Biochemist: An aspartate sits on a loop of our target, beside a stretch of aromatic and aliphatic side chains. The target is an HD domain-containing protein from Flavobacteriaceae, and the binder is a nanobody.

The target sequence is: MTAMTIKSITRYCSEILQNDKCKNLPFHNFAHTQEVIDNVFLISNAIGLQPKEVDFIAIAACFHDTGFSETYEGHEEVSKRLAAQYLSKTNCSQTEIERVLSCIDATKMPQNPLNVYDKVLCDADLFHLGTTNYMYRNMLLRKEWELFCDTVMTDKEWHLLNIKFLEEYRFKTAYGKEVLEKGKQENLNKLKQLIRIR

The starting nanobody is: QGQLVESGGGLVQPGGSLRLSCADAGDGFVATSLAWYRQAPGKERELVARIRRDGGAVYADFVKGRFTISRDNAKSTLYLQMNSLKPEDTAMYYCARPKMKGYDYGGSYYWGQGTRVTVSA

Here is the predicted structure of the unmutated complex.
Amino acid sequence: MTAMTIKSITRYCSEILQNDKCKNLPFHNFAHTQEVIDNVFLISNAIGLQPKEVDFIAIAACFHDTGFSETYEGHEEVSKRLAAQYLSKTNCSQTEIERVLSCIDATKMPQNPLNVYDKVLCDADLFHLGTTNYMYRNMLLRKEWELFCDTVMTDKEWHLLNIKFLEEYRFKTAYGKEVLEKGKQENLNKLKQLIRIR
Amino acid sequence: QGQLVESGGGLVQPGGSLRLSCADAGDGFVATSLAWYRQAPGKERELVARIRRDGGAVYADFVKGRFTISRDNAKSTLYLQMNSLKPEDTAMYYCARPKMKGYDYGGSYYWGQGTRVTVSA
């Protein structure tokens, strides 16, 4: 796989995500997909993966949310199908395709990565949990559940749900454990303060 | 907590009626859509009906016109009125709501213990 191939695949997946079913998702849109792709490269470089190893993770990142074009629940299985359909028309071997599909599958919650490549995509997908952008991204997800999932919670209910998630969640890569866990703890503390004030 | 409790099942003759109820004191009951599922012996659990927070309902093709799903959010209670019952409606009936866990919307469900409906001549 070349850099031009990744650019081509990124454009293809961008077009899928313009589908009327998903183009207005506040959280699971192409900006999220691009962020996850960028995070794959950042994490992979930090942990010393070779460029050819990174390409398949980046392809998986491109496709991982394309299933929202068809369904909200179970989008990962649709994403895997769309990735397989596309890659079967390329020079990718069956083994390379299975690598991509494994990475996508690992993003299902609860995450169950089987190898380092899966771990990279998992940390890239939830990277924002460990950043100062967490509160904004979290608000977008809340709005998405209200608009697309018929789910409305009070502020206290929402914060409590997310506190439990951050307490249980653990980043998988060495980068995630050493860098992102610190930011996650800061975000967890902010949520706990919000509950106590109100 | 997330314990759903179904009631109202029983033995009924073909053409008869039953009204199922599902109660839950959990905080999430009024926050989301709710559903009835059924499972006949040796078969997979299948959707019967779903109802949105605003009362909009969707029915499986096999029960359309015979069953009515409703909810009373003030009482945290879900209902299924079943009319014109047929032997093929014989099953364990479950109410369900999605577990709401951060970043894991609808990955699993709270289920009740179920209530048995038997339709026999």

How do they meet?

Structural biologist: Every structure and binding change here is a computed prediction, with no measurement behind it. Numbering runs sequentially along each chain, without an antibody scheme. The nanobody's CDR1 and CDR2 loops meet that aspartate, Asp150, and its neighbours Thr151 and Val152. CDR3 reaches across the target's hydrophobic residues, including Phe27, Trp145 and Phe165. The starting nanobody is our working design until a variant scores above it.

Biochemist: What does M100L do in CDR3? The binder's Met100 rests against the target's Met153.

Structural biologist: That design is a poorer predicted binder. It has no reliable placement on the target, so the contacts cannot say why.

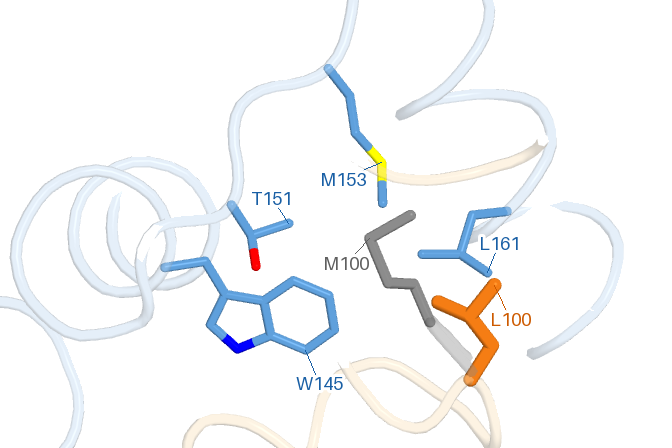
M100L, with the old side chain in gray, the new one in orange, and target residues Trp145, Thr151, Met153 and Leu161 in blue. The close-ups each come from a single predicted structure, whose polar contacts are dashed; the text counts only contacts that most of the models share.

Biochemist: And Y103F? The binder's Tyr103 lies among the target's Phe27, Leu126, His128, Leu129, Leu141 and Phe165, and hydrogen-bonds to His128.

Structural biologist: It scores below the working design, and its position is uncertain. Phenylalanine keeps the ring but lacks the hydroxyl, which suggests that the bond to His128 matters within this otherwise greasy patch.

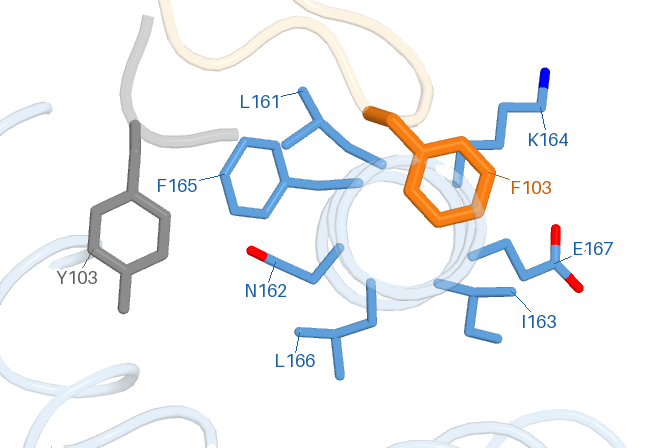
Y103F laid onto the earlier design's pose, with target residues Leu161 through Glu167.

Biochemist: In CDR1, Ala31 makes a backbone-to-backbone hydrogen bond with the target's Val152. What about A31I?

Structural biologist: The swap is predicted to impair binding, and no dependable complex emerges. Isoleucine offers the same backbone groups, but its branched side chain may hinder the close approach of the two chains.

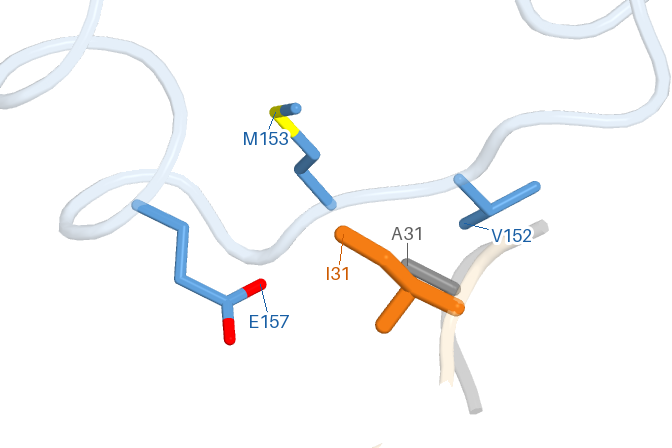
A31I laid onto the earlier pose, beside target residues Val152, Met153 and Glu157.

Biochemist: A31Y+Y105N changes that alanine along with CDR3's Tyr105. The tyrosine contacts the target's Tyr72, Trp145, Cys149 and Thr151, hydrogen-bonding to Thr151 and the Cys149 backbone.

Structural biologist: Together they are predicted to be harmful. The new contacts are unresolved. Asparagine probably cannot cover the surface that the ring does, but either swap could be responsible.

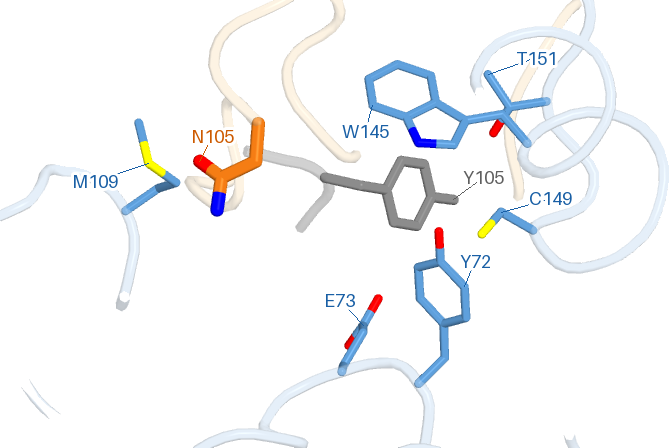
Y105N laid onto the earlier pose, with target residues including Tyr72, Trp145, Cys149 and Thr151.

Biochemist: How does A31G+R52Y fare? Besides Ala31, it replaces CDR2's Arg52, which forms a salt bridge with the target's Asp150.

Structural biologist: It is a poorer predicted binder, with no trustworthy arrangement to inspect. Tyrosine gives up the positive charge and glycine may loosen CDR1, though their effects cannot be separated.

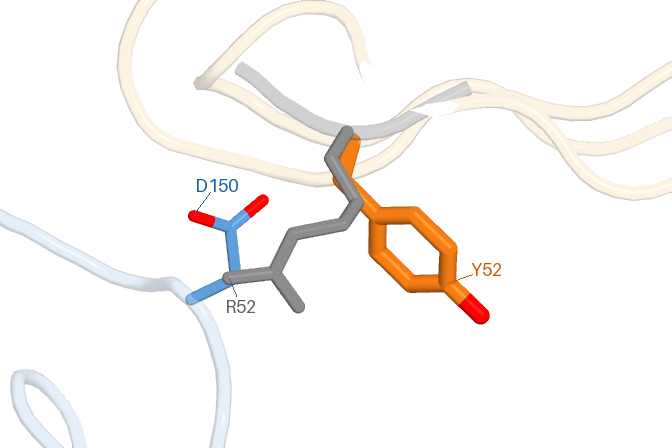
R52Y laid onto the earlier pose, next to the target's Asp150.

Biochemist: What about R52G+M100V, at the binder residues that meet the target's Asp150 and Met153?

Structural biologist: This pair scores below the working design, which is still the starting nanobody. Its placement is unclear. Glycine cannot make the salt bridge, and valine has less reach than methionine, so both may contribute.

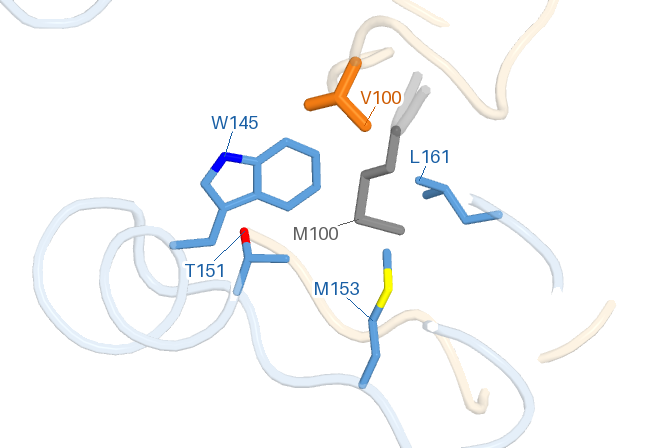
M100V laid onto the earlier pose, with target residues Trp145, Thr151, Met153 and Leu161.

Biochemist: CDR3's Gly102 only grazes the target's Leu161, Asn162 and Phe165. What happens with G102A?

Structural biologist: It is predicted to improve binding and joins the working design. Ala102 settles against Leu161 and Phe165. Its methyl group probably fills a small hydrophobic gap beside that target helix, and alanine may also steady the binder's loop.

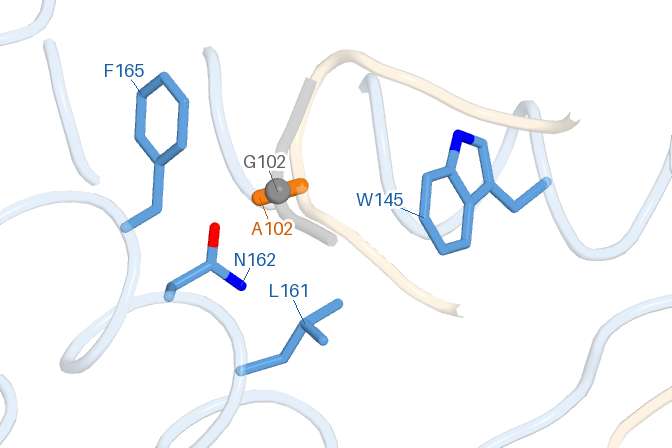
G102A with target residues Trp145, Leu161, Asn162 and Phe165.

Biochemist: K101E reverses the charge next door. The binder's Lys101 makes only glancing contact with the target's Trp145 and Leu161.

Structural biologist: The result is a better predicted binder, so Glu101 is carried forward with Ala102. It brushes the same residues just as lightly, and the contacts do not explain the gain. A longer-range electrostatic effect is possible.

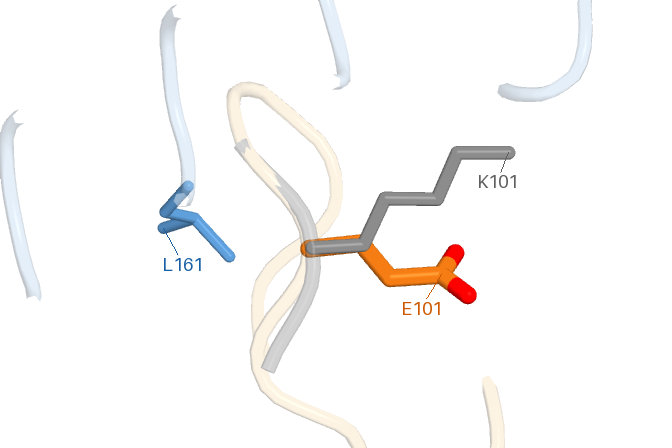
K101E beside the target's Leu161.

Biochemist: And T32A+R52H? CDR1's Thr32 leans on and hydrogen-bonds to the target's Thr151, while the binder's Arg52 pairs with Asp150.

Structural biologist: That design scores far below the working design. Ala32 hardly reaches the target's Asp150 and Thr151. His52 still touches and hydrogen-bonds to Asp150, but the salt bridge is gone. Weakening neighbouring polar links to one loop probably explains the drop, though neither swap is tested alone.

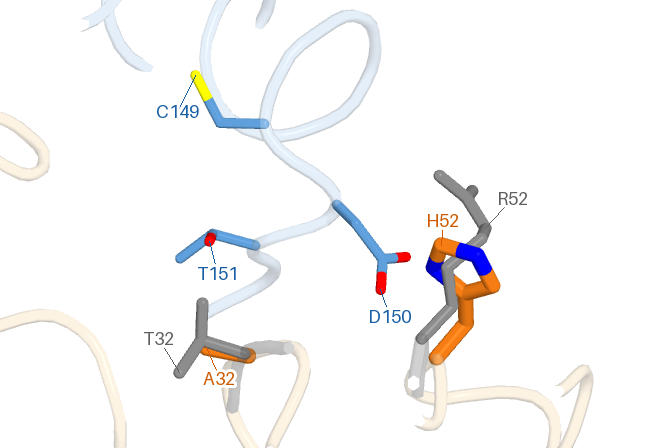
T32A+R52H with target residues Cys149, Asp150 and Thr151.

Biochemist: CDR2's Arg53 lies against the target's Asp150 and Val152, and its backbone hydrogen-bonds to Asp150. What does R53E do?

Structural biologist: It is predicted to be very harmful, and the nanobody finds no convincing position. A negative side chain beside Asp150 would be expected to repel it.

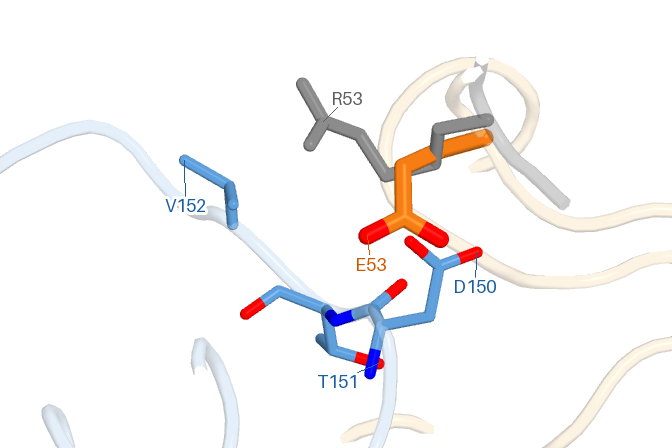
R53E laid onto the earlier pose, with target residues Asp150, Thr151 and Val152.

Biochemist: T32Q+Y105N changes binder residues that both hydrogen-bond to the target's Thr151, with Tyr105 also spanning Tyr72, Trp145 and Cys149. How does it compare?

Structural biologist: It is a far poorer predicted binder. Gln32 only skims the target's Asp150 and Thr151, and Asn105 scarcely meets Trp145. The binder's Tyr109 also stops resting on the target's Glu73. Both new residues can form hydrogen bonds in principle, but they seem to lack the right shape here. The blame cannot be divided between them.

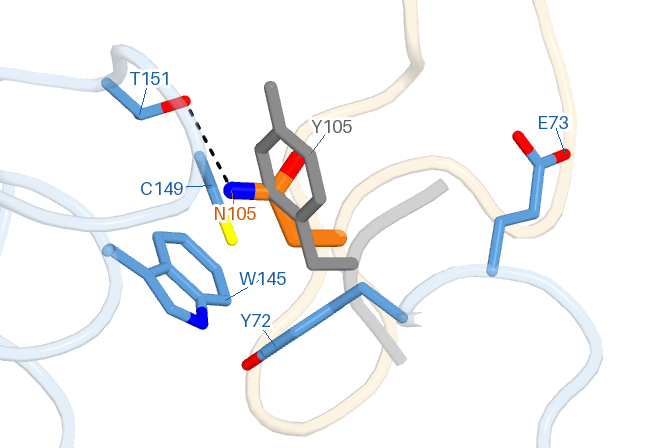
Y105N with target residues Tyr72, Glu73, Trp145, Cys149 and Thr151.

Biochemist: What about G106E? CDR3's Gly106 is in faint contact with the target's Glu73.

Structural biologist: The swap is predicted to impair binding severely. With the bound arrangement in doubt, I can only infer that an acidic side chain crowds this spot or repels Glu73.

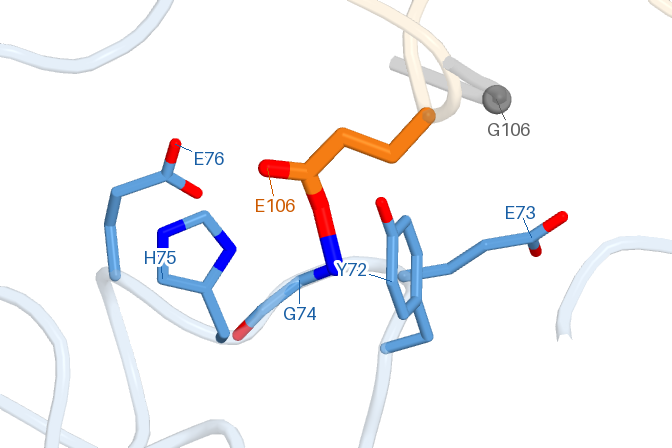
G106E with target residues Tyr72, Glu73, Gly74, His75 and Glu76.

Biochemist: Then V30S+M100L. CDR1's Val30 has no lasting contact with the target, and in the working design Met100 now lies against the target's Trp145 and Thr151.

Structural biologist: This scores above the working design, and both swaps are kept. Leu100 contacts the target's Trp145, Thr151 and Met153, and the binder's Tyr105 gains contact with Glu73. Ser30 has no steady partner on the target. Leucine seems to fit well here, yet M100L alone is predicted to be harmful in the starting nanobody. The difference could come from Ser30, or from having Glu101 and Ala102 alongside, so neither swap gets sole credit.

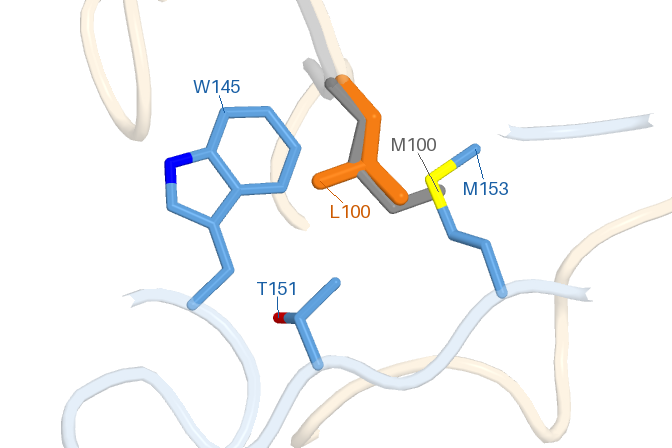
M100L with target residues Trp145, Thr151 and Met153.

Biochemist: What comes of Y103R+D104L? The binder's Tyr103 occupies the hydrophobic patch around the target's His128, and its neighbour Asp104 touches the target's Met109.

Structural biologist: The pair is predicted to be very harmful, and the nanobody shifts. Arg103 forms a salt bridge with the target's Glu73, lies on Trp145 and hydrogen-bonds to Thr151. Leu104 meets the target's Leu141, Trp145, Trp158, Leu161, Asn162 and Phe165. Meanwhile the binder's Ala102 loses Leu161 and Phe165, and its Tyr105 leaves Tyr72 for Phe27 and Leu126. The new contacts apparently do not make up for the original fit of CDR3.

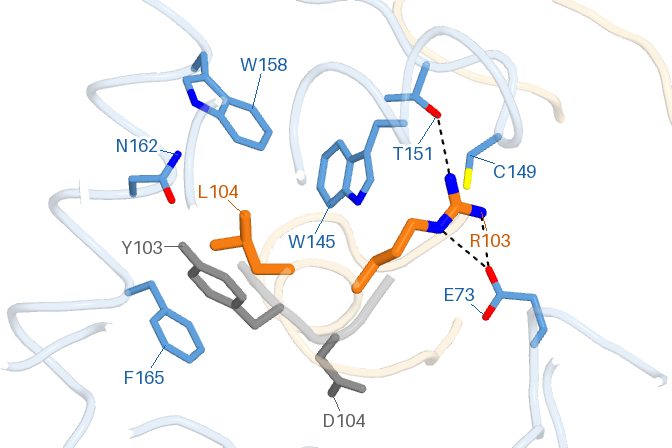
Y103R+D104L, with the old binder laid onto the new pose and target residues including Glu73, Trp145, Thr151, Trp158 and Phe165.

Biochemist: And R53S, where the binder's arginine lies along the target's Asp150 and Val152?

Structural biologist: It is a poorer predicted binder. Ser53 keeps the backbone bond to Asp150 and also bonds to it through its side chain, but the arginine's packing is gone. The binder's Leu100 loses the target's Trp145, and Tyr105 loses its hold on Thr151. Taken with R53E, this suggests that both length and positive charge are useful here.

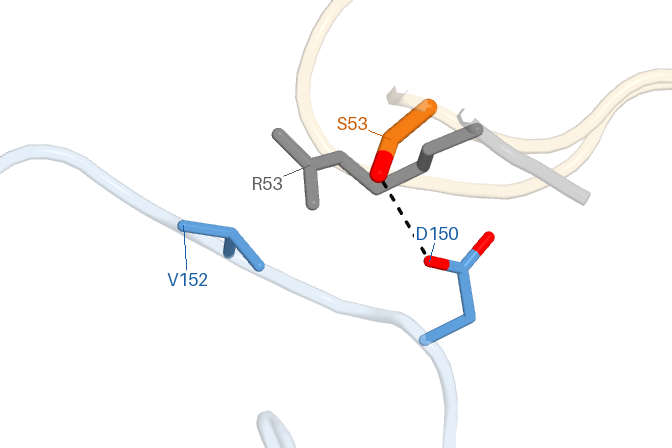
R53S with target residues Asp150 and Val152.

Biochemist: The binder's Leu100 sits against the target's Trp145, Thr151 and Met153. What does L100H do?

Structural biologist: It is predicted to impair binding greatly. His100 keeps those partners and adds a hydrogen bond to Thr151, but other CDR3 contacts change. Ala102 loses the target's Leu161, Tyr103 loses Phe27, and Tyr105 trades Glu73 for the target's His28 and His75. A rigid, polar ring may unsettle the rest of the loop.

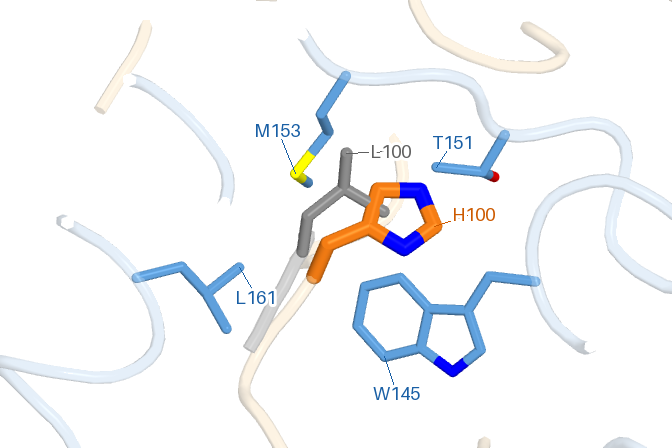
L100H with target residues Trp145, Thr151, Met153 and Leu161.

Biochemist: How about G106D, at the binder glycine that just reaches the target's Glu73?

Structural biologist: That scores below the working design. Asp106 presses against Glu73 and hydrogen-bonds to the backbone of the target's Gly74, while the binder's Tyr105 loses packing against Glu73 and Thr151. As with glutamate, the added bulk or the like charge may be the cost.

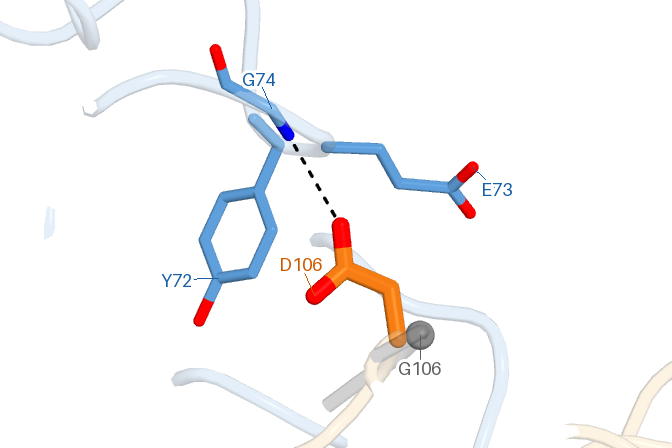
G106D with target residues Tyr72, Glu73 and Gly74.

Biochemist: And L100Y, replacing the binder's leucine against the target's Trp145, Thr151 and Met153?

Structural biologist: It is a far poorer predicted binder. Tyr100 touches the same residues, and the binder's Tyr105 slips off the target's Glu73. That hardly explains so large a drop, although the histidine result also suggests that rings fit badly here.

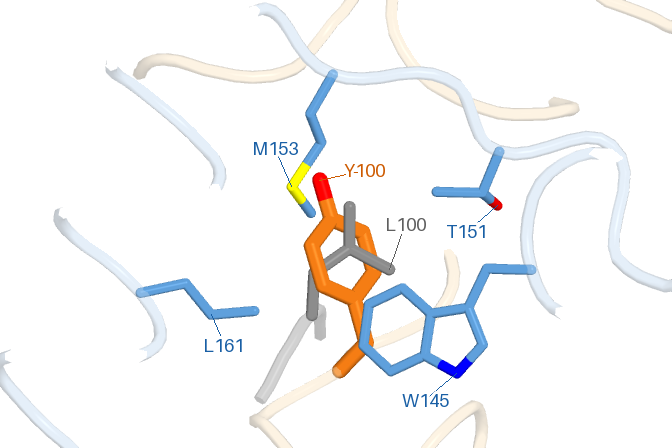
L100Y with target residues Trp145, Thr151, Met153 and Leu161.

Biochemist: Which design ranks highest overall?

Structural biologist: The one carrying V30S+M100L+K101E+G102A. It is a far better predicted binder than the start, with moderate confidence in its modelled interface.

Its sequence is: QGQLVESGGGLVQPGGSLRLSCADAGDGFSATSLAWYRQAPGKERELVARIRRDGGAVYADFVKGRFTISRDNAKSTLYLQMNSLKPEDTAMYYCARPKLEAYDYGGSYYWGQGTRVTVSA

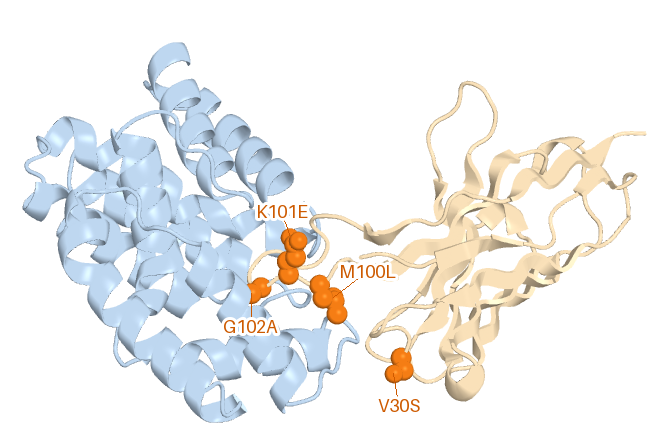
The whole final complex, with the target in pale blue, the binder in pale orange and the side chains that differ from the start as orange spheres.

Biochemist: So what does this target want from a binder?

Structural biologist: The predictions favor a polar grip on the target's loop from Asp150 to Val152. On the binder, that means a small Ala31 pairing backbones, hydroxyls at Thr32 and Ser33, and arginines at 52 and 53. The evidence for Thr32 and Arg52 comes from paired swaps, and for Ser33 from contacts alone.

In CDR3 they favor tyrosines that both pack and hydrogen-bond: Tyr103 in the patch around the target's His128 and, judging from paired swaps, Tyr105 across the target's Tyr72, Trp145 and Thr151. Alanine is preferred to glycine at binder position 102, and glutamate to lysine at 101. Leucine suits position 100 in the company of those residues and Ser30.

They argue against acidic side chains at binder positions 53 and 106, near the target's Asp150 and Glu73, and against rings at 100 or bulk at 31. An extra hydrogen bond or salt bridge is not predicted to help in the designs where CDR3 loses its existing packing.